Substitutions in a minibinder against a C-methyltransferase domain-containing protein

The target is a C-methyltransferase domain-containing protein from the Terrabacteria group.

Target sequence, possibly a single domain: MDKKTLRDNEDFINYLERINFQKHLNKLAKKLKDKTIIIYGAGAFFNALNEKYDLSVLNIIAIADRKFINHEQGLEFAGYKACAPDEITSLKPDYVLVSMLYFVSVIEDLEETCLRSSKIKIKPLINKPFVEVWKEIWS

Starting binder sequence: MVSLEEVREEIREAYRLLMEFVESSGGSGISVVLAEFFKVIGEFANFLNVYRAYELSSGDESEELRREVEKRAKRFRERLEEFKRLVEEELGQ

The two are predicted to dock like this:
């Protein structure tokens, strides 16, 4: 488990470098200029991403995660306001960006639950470039 | 649980079917079949993401992600069958 935890952090960082996440982050910062953002996902993948990349280029107003349900007032995570999923709509972000590898499943869940009737746009934080998908098919 | 290699072989089959279609269709239906093929690629990408997350998971999260892997494999196979039916329809009709 200790060795697996260390490997997992290195694997996340290696993955993000392989998909050129820095280039994607730069494009995202331009596209979402002046938009407020909540990051959904405060797990190991977010921690690795936040450690390696400068997310201050995005206007992040909170980090949301199910682990923050029933949190104390004023709780922070990684220097950001922590919020529970059911608090997202009250913060009125323009976007929710999902910081998980399995973001399609997470987006579907959010659209069916706490963001069902909202006008908040939900997008993945990460990219999955076609070249990497094609390489996996023929591996 | 379904393996990554099983799903890889299934999408490789889809690619072979696409190539056979392109070679034999005479141009008819290529845009429709190609669009459906890209949907199969999209479902494979979704499956791959969940599979990789499962590989990195531990503890209680592993069971939840295992169920998500099976769900994505099912969605991929449904899309794959739609693609196969479309290829047959465009060639044999």

All structures and outcomes here come from computation, not from laboratory measurement.

1. Is a binder with serine in place of Ala53 and isoleucine in place of Arg72 predicted to bind worse than the starting design? Yes, far worse. Ala53 rests against the target's Leu101 and Tyr102, while Arg72 hydrogen-bonds to its Ser105 and forms a salt bridge with its Glu108. The variant cannot be placed reliably, and either substitution could be responsible. The starting design remains the parent, the best design so far, on which each trial builds.

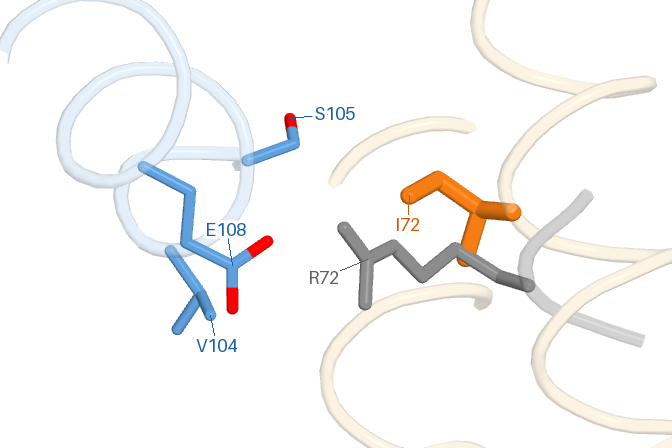
Isoleucine in place of Arg72 near target Val104, Ser105 and Glu108, with the old side chain gray, the new one orange and the target's residues blue. Throughout, dashed lines are the polar contacts of just the one model drawn; the text counts only contacts that most of the models share.

2. Were the binder to carry phenylalanine in place of Tyr15, how would it fare against the target? It is predicted to be on par with the parent, which is kept. Both rings lie against the target's Trp134 and Trp138, suggesting that the aromatic ring does the work at this first-helix position and the hydroxyl adds little.

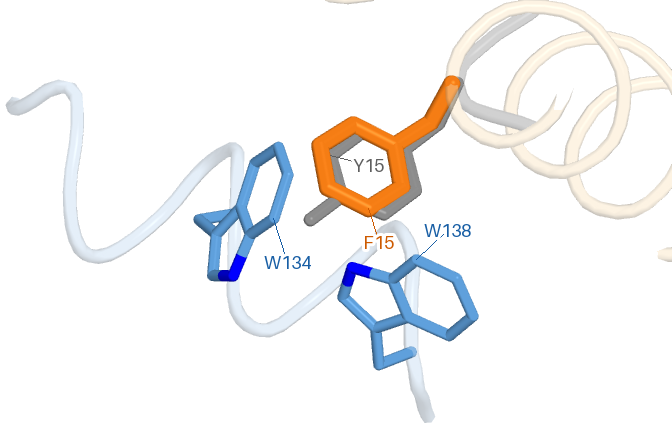
Phenylalanine in place of the binder's Tyr15, beside target Trp134 and Trp138.

3. Do tryptophan in place of Asn49 and phenylalanine in place of Val50 strengthen binding? No, predicted binding gets much weaker. In the parent, these second-helix residues face a target loop, where Asn49 hydrogen-bonds to the Leu101 backbone and Val50 touches Tyr102. Two bulky rings may crowd that loop, but the variant has no dependable bound structure to confirm it.

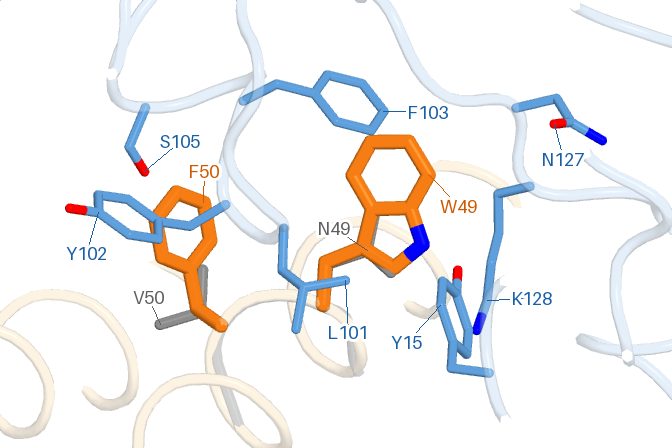
Tryptophan in place of Asn49 and phenylalanine in place of Val50, overlaid on the parent's pose near target Leu101, Tyr102, Phe103 and Lys128.

4. How does binding shift, if at all, with lysine in place of Val50? It is predicted to shift sharply downward. Valine offers the target's Tyr102 a compact, nonpolar surface, whereas lysine is long and carries a charge that is costly to bury. That mismatch is a plausible cause, though the variant's position on the target is uncertain.

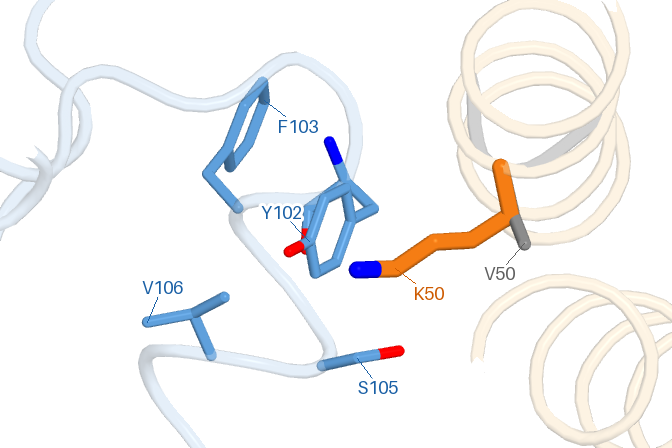
Lysine in place of Val50, overlaid on the parent's pose near target Tyr102, Phe103, Ser105 and Val106.

5. Is the variant with alanine in place of Ser31 and aspartate in place of Glu70 worse at binding than the parent? No, the two are predicted to be comparable. Neither position keeps a lasting contact with the target before or after, which probably explains why these mild substitutions matter so little. They are not carried forward.

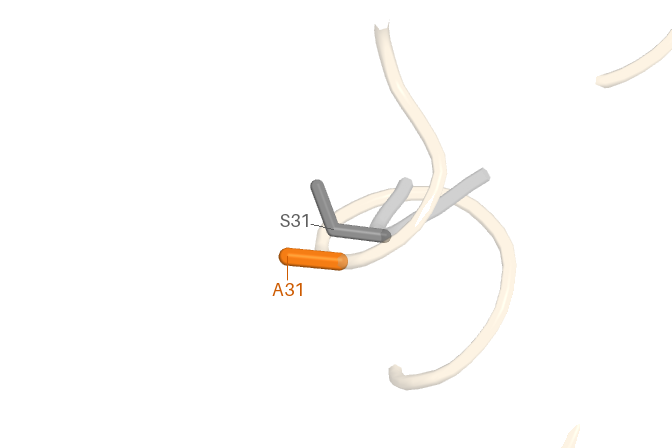
Alanine in place of Ser31, with no target residue near enough to draw.

6. Were the binder to carry histidine in place of Phe44 and glutamate in place of Arg72, how would it fare? Far worse than the parent, by prediction, with no reliable placement. Phe44 nestles against the target's Val133 and Ile137, a greasy patch less suited to polar histidine. Arg72 pairs with the target's Glu108, which glutamate would tend to repel. The trial cannot separate these effects.

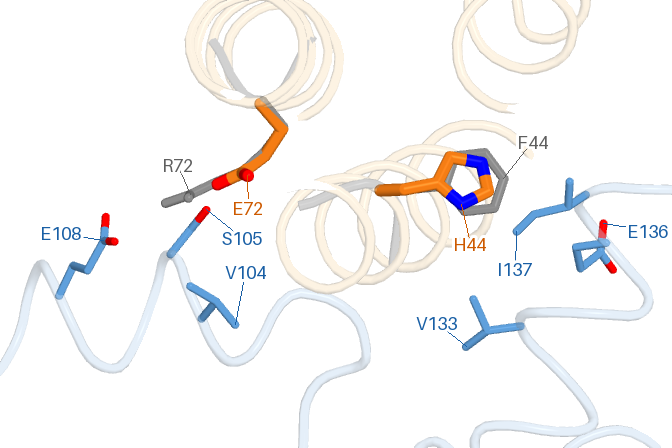
Histidine in place of Phe44 and glutamate in place of Arg72, overlaid on the parent's pose near target Ser105, Glu108, Val133 and Ile137.

7. Do proline in place of Leu48 and glutamate in place of Leu65 strengthen binding? No, computed binding is much weaker, and no clear bound arrangement emerges. Leu48 leans on the target's Glu136, and Leu65 on its Tyr102. Proline may distort the binder's second helix, while glutamate brings charge to a nonpolar contact on the third. Either or both could explain the loss.

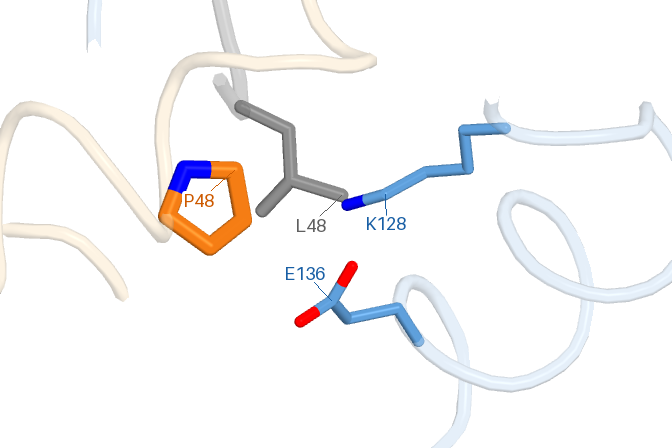
Proline in place of Leu48, near target Lys128 and Glu136.

8. What happens to binding with lysine in place of Asn46 and asparagine in place of Arg52? It falls steeply in the prediction. Asn46 sits against the target's Val104, which Lys46 only grazes. Arg52 forms a salt bridge with the target's Glu136, whereas the shorter, neutral Asn52 merely brushes its Lys128. A new contact between binder Asn49 and target Phe103 does not compensate. The lost bridge is a likely contributor, though it is not tested alone.

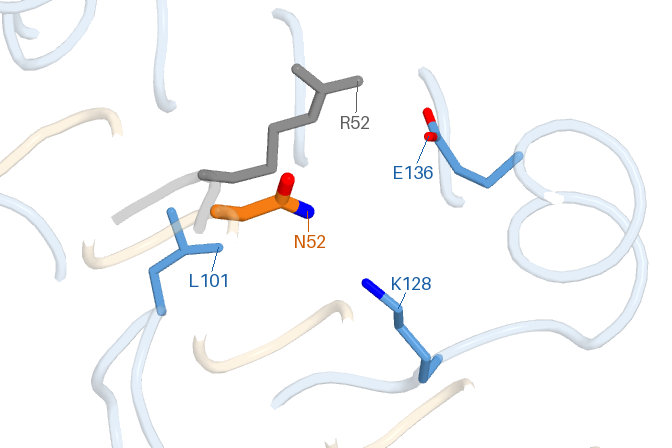
Asparagine in place of Arg52, near target Leu101, Lys128 and Glu136.

9. Is the variant with aspartate in place of Arg8 worse at binding than the parent? Yes, it is predicted to be far worse. From the first helix, Arg8 holds the target's Glu136 through both a salt bridge and a hydrogen bond to its backbone. Aspartate can supply neither and would set acid against acid, which may be why the variant finds no convincing fit.

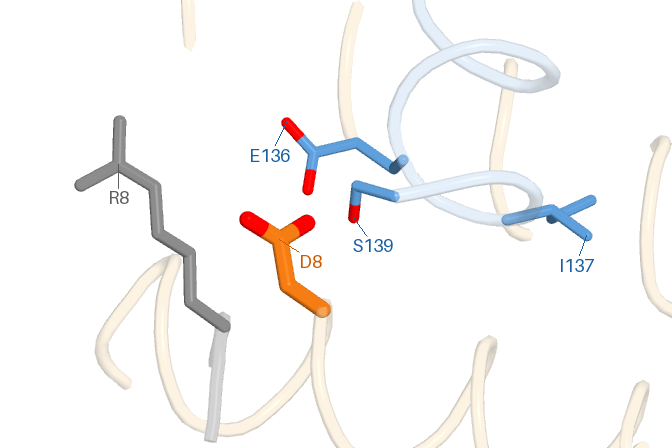
Aspartate in place of Arg8, near target Glu136, Ile137 and Ser139.

10. Were the binder to carry tryptophan in place of Val50, how would it fare? It is expected to bind far worse than the parent. Valine's contact with the target's Tyr102 gives way to an uncertain complex. Since charged lysine and largely nonpolar tryptophan both fare badly here, as does the pair containing phenylalanine, limited room is a more consistent explanation than charge alone.

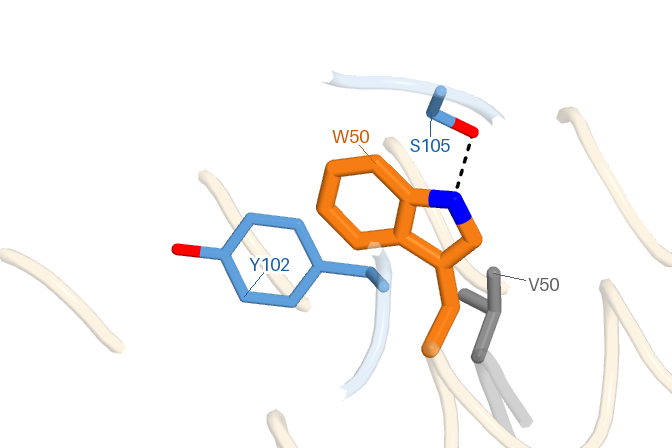
Tryptophan in place of Val50, near target Tyr102 and Ser105.

11. Do leucine in place of Glu55 and valine in place of Lys71 strengthen binding? No, modelled binding weakens greatly, and the binder's placement becomes doubtful. Glu55 only skims the target's Lys4, but Lys71 makes a salt bridge with its Glu108 that valine cannot replace. Losing that bridge seems the likelier cause, although neither substitution is isolated.

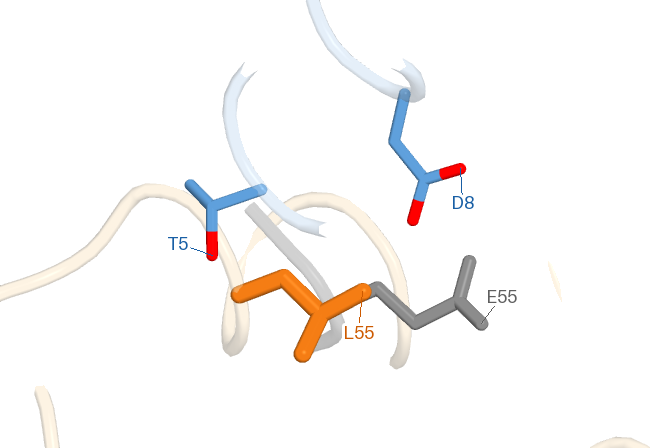
Leucine in place of Glu55, near target Thr5 and Asp8.

12. How does binding shift, if at all, with phenylalanine in place of Ile11? The predicted shift is a large one downward. Ile11 fits against Ile137, near the end of the target chain. Phenylalanine is also hydrophobic, so the trouble may be the size and shape of its rigid ring, but there is no trustworthy model of the new contacts.

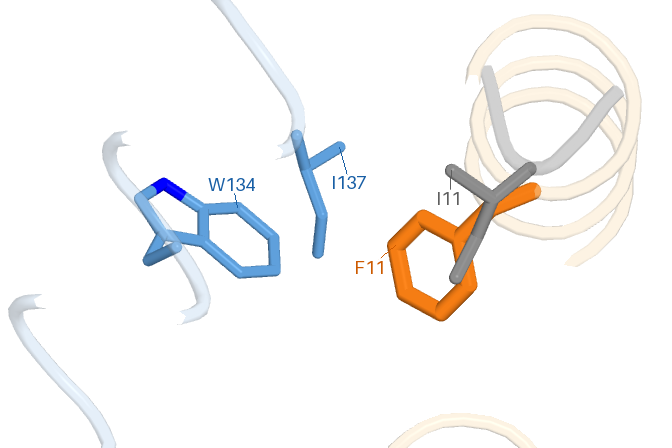
Phenylalanine in place of Ile11, near target Trp134 and Ile137.

13. Is the variant with aspartate in place of Asn49 worse at binding than the parent? No, it is predicted to be far better. Asparagine hydrogen-bonds to the backbone of the target's Leu101. Aspartate instead settles against the target's Leu101 and Tyr102 and forms a salt bridge with its Lys128, while binder Glu68 gains packing against target Ser105. The two side chains are almost the same size, so the gain probably comes from adding a suitable charge without adding bulk. This variant becomes the parent.

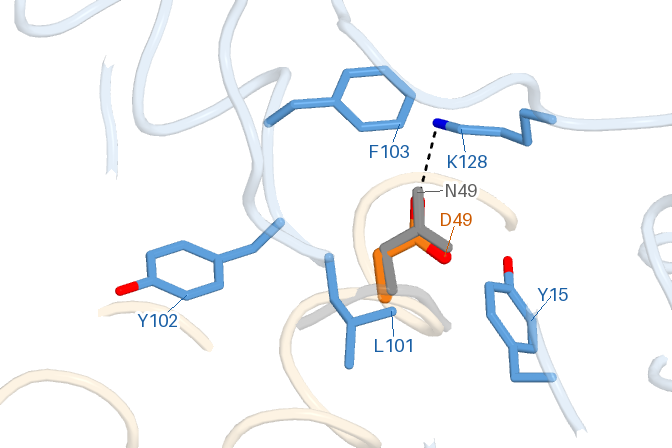
Aspartate in place of Asn49, near target Leu101, Tyr102, Phe103 and Lys128.

14. Were the binder to carry valine in place of Leu48 and glutamine in place of Arg79, how would it fare? Better than the parent, according to the prediction. Valine touches the target's Glu136 just as leucine does, and position 79 has no persistent target contact in either form. The contacts do not explain the gain, and neither substitution can take sole credit. Both are carried forward alongside Asp49.

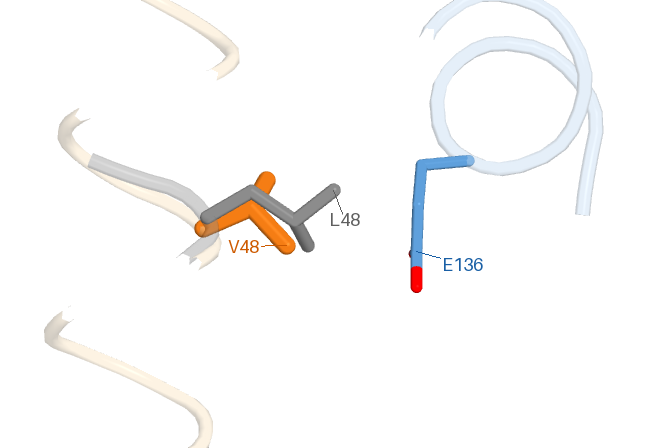
Valine in place of Leu48, beside target Glu136.

15. Does aspartate in place of Glu68 strengthen binding? No, predicted binding gets weaker. On the third helix, Glu68 both hydrogen-bonds to the target's Ser105 and lies against it. Aspartate, one carbon shorter, keeps the charge and the hydrogen bond but loses the packing, suggesting that reach matters here.

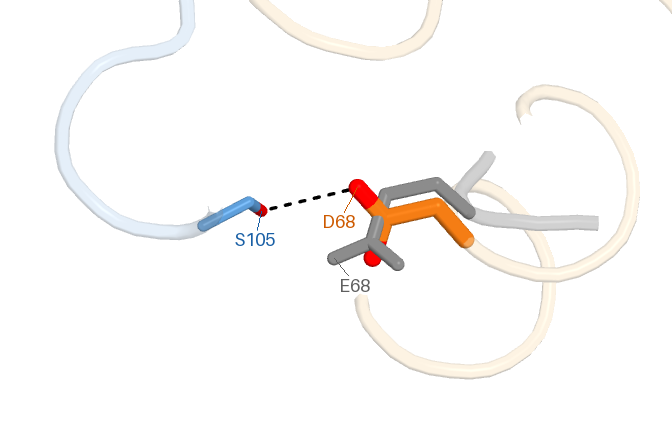
Aspartate in place of Glu68, beside target Ser105.

16. What happens to binding with proline in place of Arg8? It is computed to drop a long way. The salt bridge and backbone hydrogen bond to the target's Glu136 disappear, and proline scarcely reaches its Ile137. Binder Arg12 also loses its packing against target Ile137 and its hydrogen bond to the target's Ser139 backbone, and binder Ile41 parts from target Trp134. Proline may disturb the first helix, but the earlier aspartate result suggests that losing arginine is costly in itself.

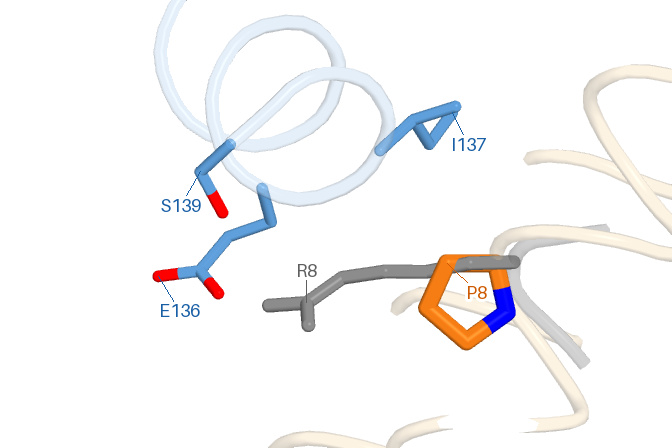
Proline in place of Arg8, near target Glu136, Ile137 and Ser139.

17. Is the variant with leucine in place of Asp49 worse at binding than the parent? Yes, far worse in the prediction, with no well-defined complex. Leucine might cover the target's Leu101 and Tyr102, but it can neither pair with the target's Lys128, as aspartate does, nor hydrogen-bond to the loop, as asparagine does. The site appears to need a small polar group, preferably an acidic one.

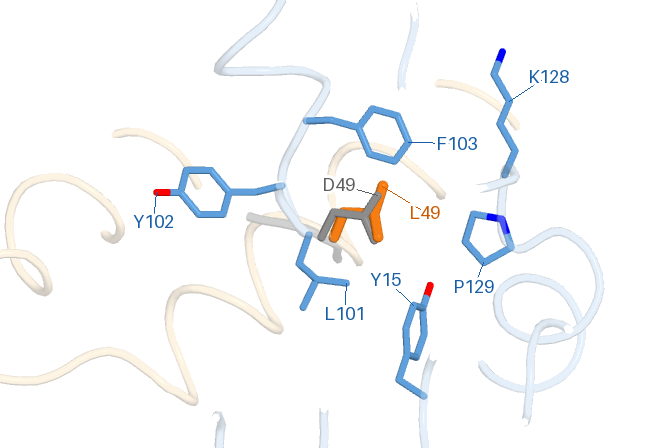
Leucine in place of Asp49, near target Leu101, Tyr102, Phe103 and Lys128.

18. Were the binder to carry arginine in place of Glu68, how would it fare? It is expected to bind better than the parent, and the substitution is kept. Arginine gives up the hydrogen bond to the target's Ser105, but lies along its Ser105 and Glu108 and forms salt bridges with its Glu108 and Glu112. A long, positive side chain seems to suit this acidic helix, consistent with the poorer showing of short, negative aspartate. Nearby contacts change too: binder Asp49 leaves target Leu101, rests on target Val104 and hydrogen-bonds to the target backbone at Phe103 and Val104, while binder Val50 and Ala53 lose contact with target Tyr102.

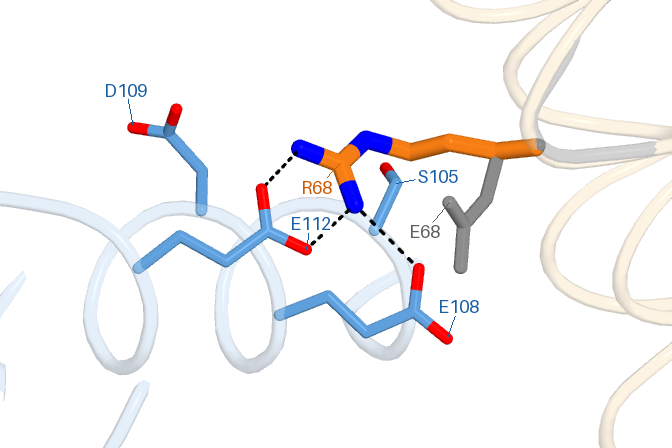
Arginine in place of Glu68, with the earlier binder overlaid on the variant's pose, near target Ser105, Glu108, Asp109 and Glu112.

The best design overall carries valine in place of Leu48, aspartate in place of Asn49, arginine in place of Glu68 and glutamine in place of Arg79. It is predicted to bind far better than the starting design, and its interface is modelled with confidence.

Final binder sequence: MVSLEEVREEIREAYRLLMEFVESSGGSGISVVLAEFFKVIGEFANFVDVYRAYELSSGDESEELRRRVEKRAKRFREQLEEFKRLVEEELGQ

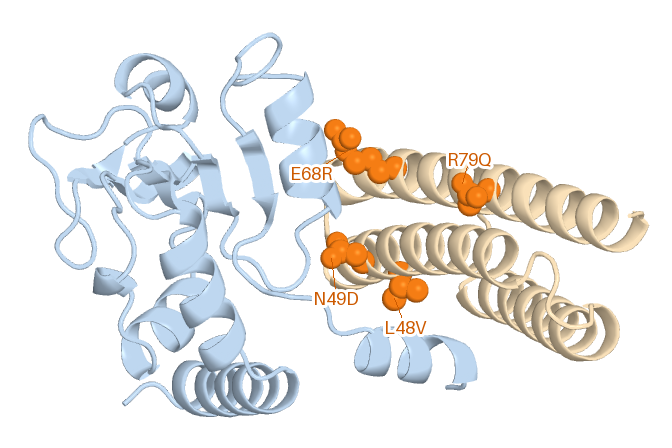
The whole final complex, with the target pale blue, the binder pale orange and the side chains that differ from the start as orange spheres.

What does this target want from a binder? The predictions favor a closely fitted hydrophobic face against the target's Phe130, Val133, Trp134, Ile137 and Trp138, supplied by the binder's Ile11, Tyr15, Phe38, Ile41, Phe44 and Ala45. Position 15 accepts tyrosine or phenylalanine, whereas position 11 strongly prefers isoleucine to phenylalanine. Binder Arg12 borders this patch and hydrogen-bonds to the target's backbone.

They also favor long, positive side chains opposite the target's acids. The binder's Arg8 and Arg52 meet target Glu136, and its Arg68, Lys71 and Arg72 meet target Glu108, with Arg68 also reaching target Glu112. Single substitutions support this at positions 8 and 68, while the evidence at 52, 71 and 72 comes only from paired ones.

Against the target's stretch from Leu101 to Val104, the predictions favor compact residues: valine at binder position 50 and aspartate at 49, the source of the largest gain. That aspartate first pairs with target Lys128, but in the final model its polar partners are the backbone groups of target Phe103 and Val104. The changes to avoid are bulk at position 50, a hydrophobic side chain at 49, a shorter acid at 68, loss of the positive charges facing the target's glutamates and, probably, proline within the contacting helices.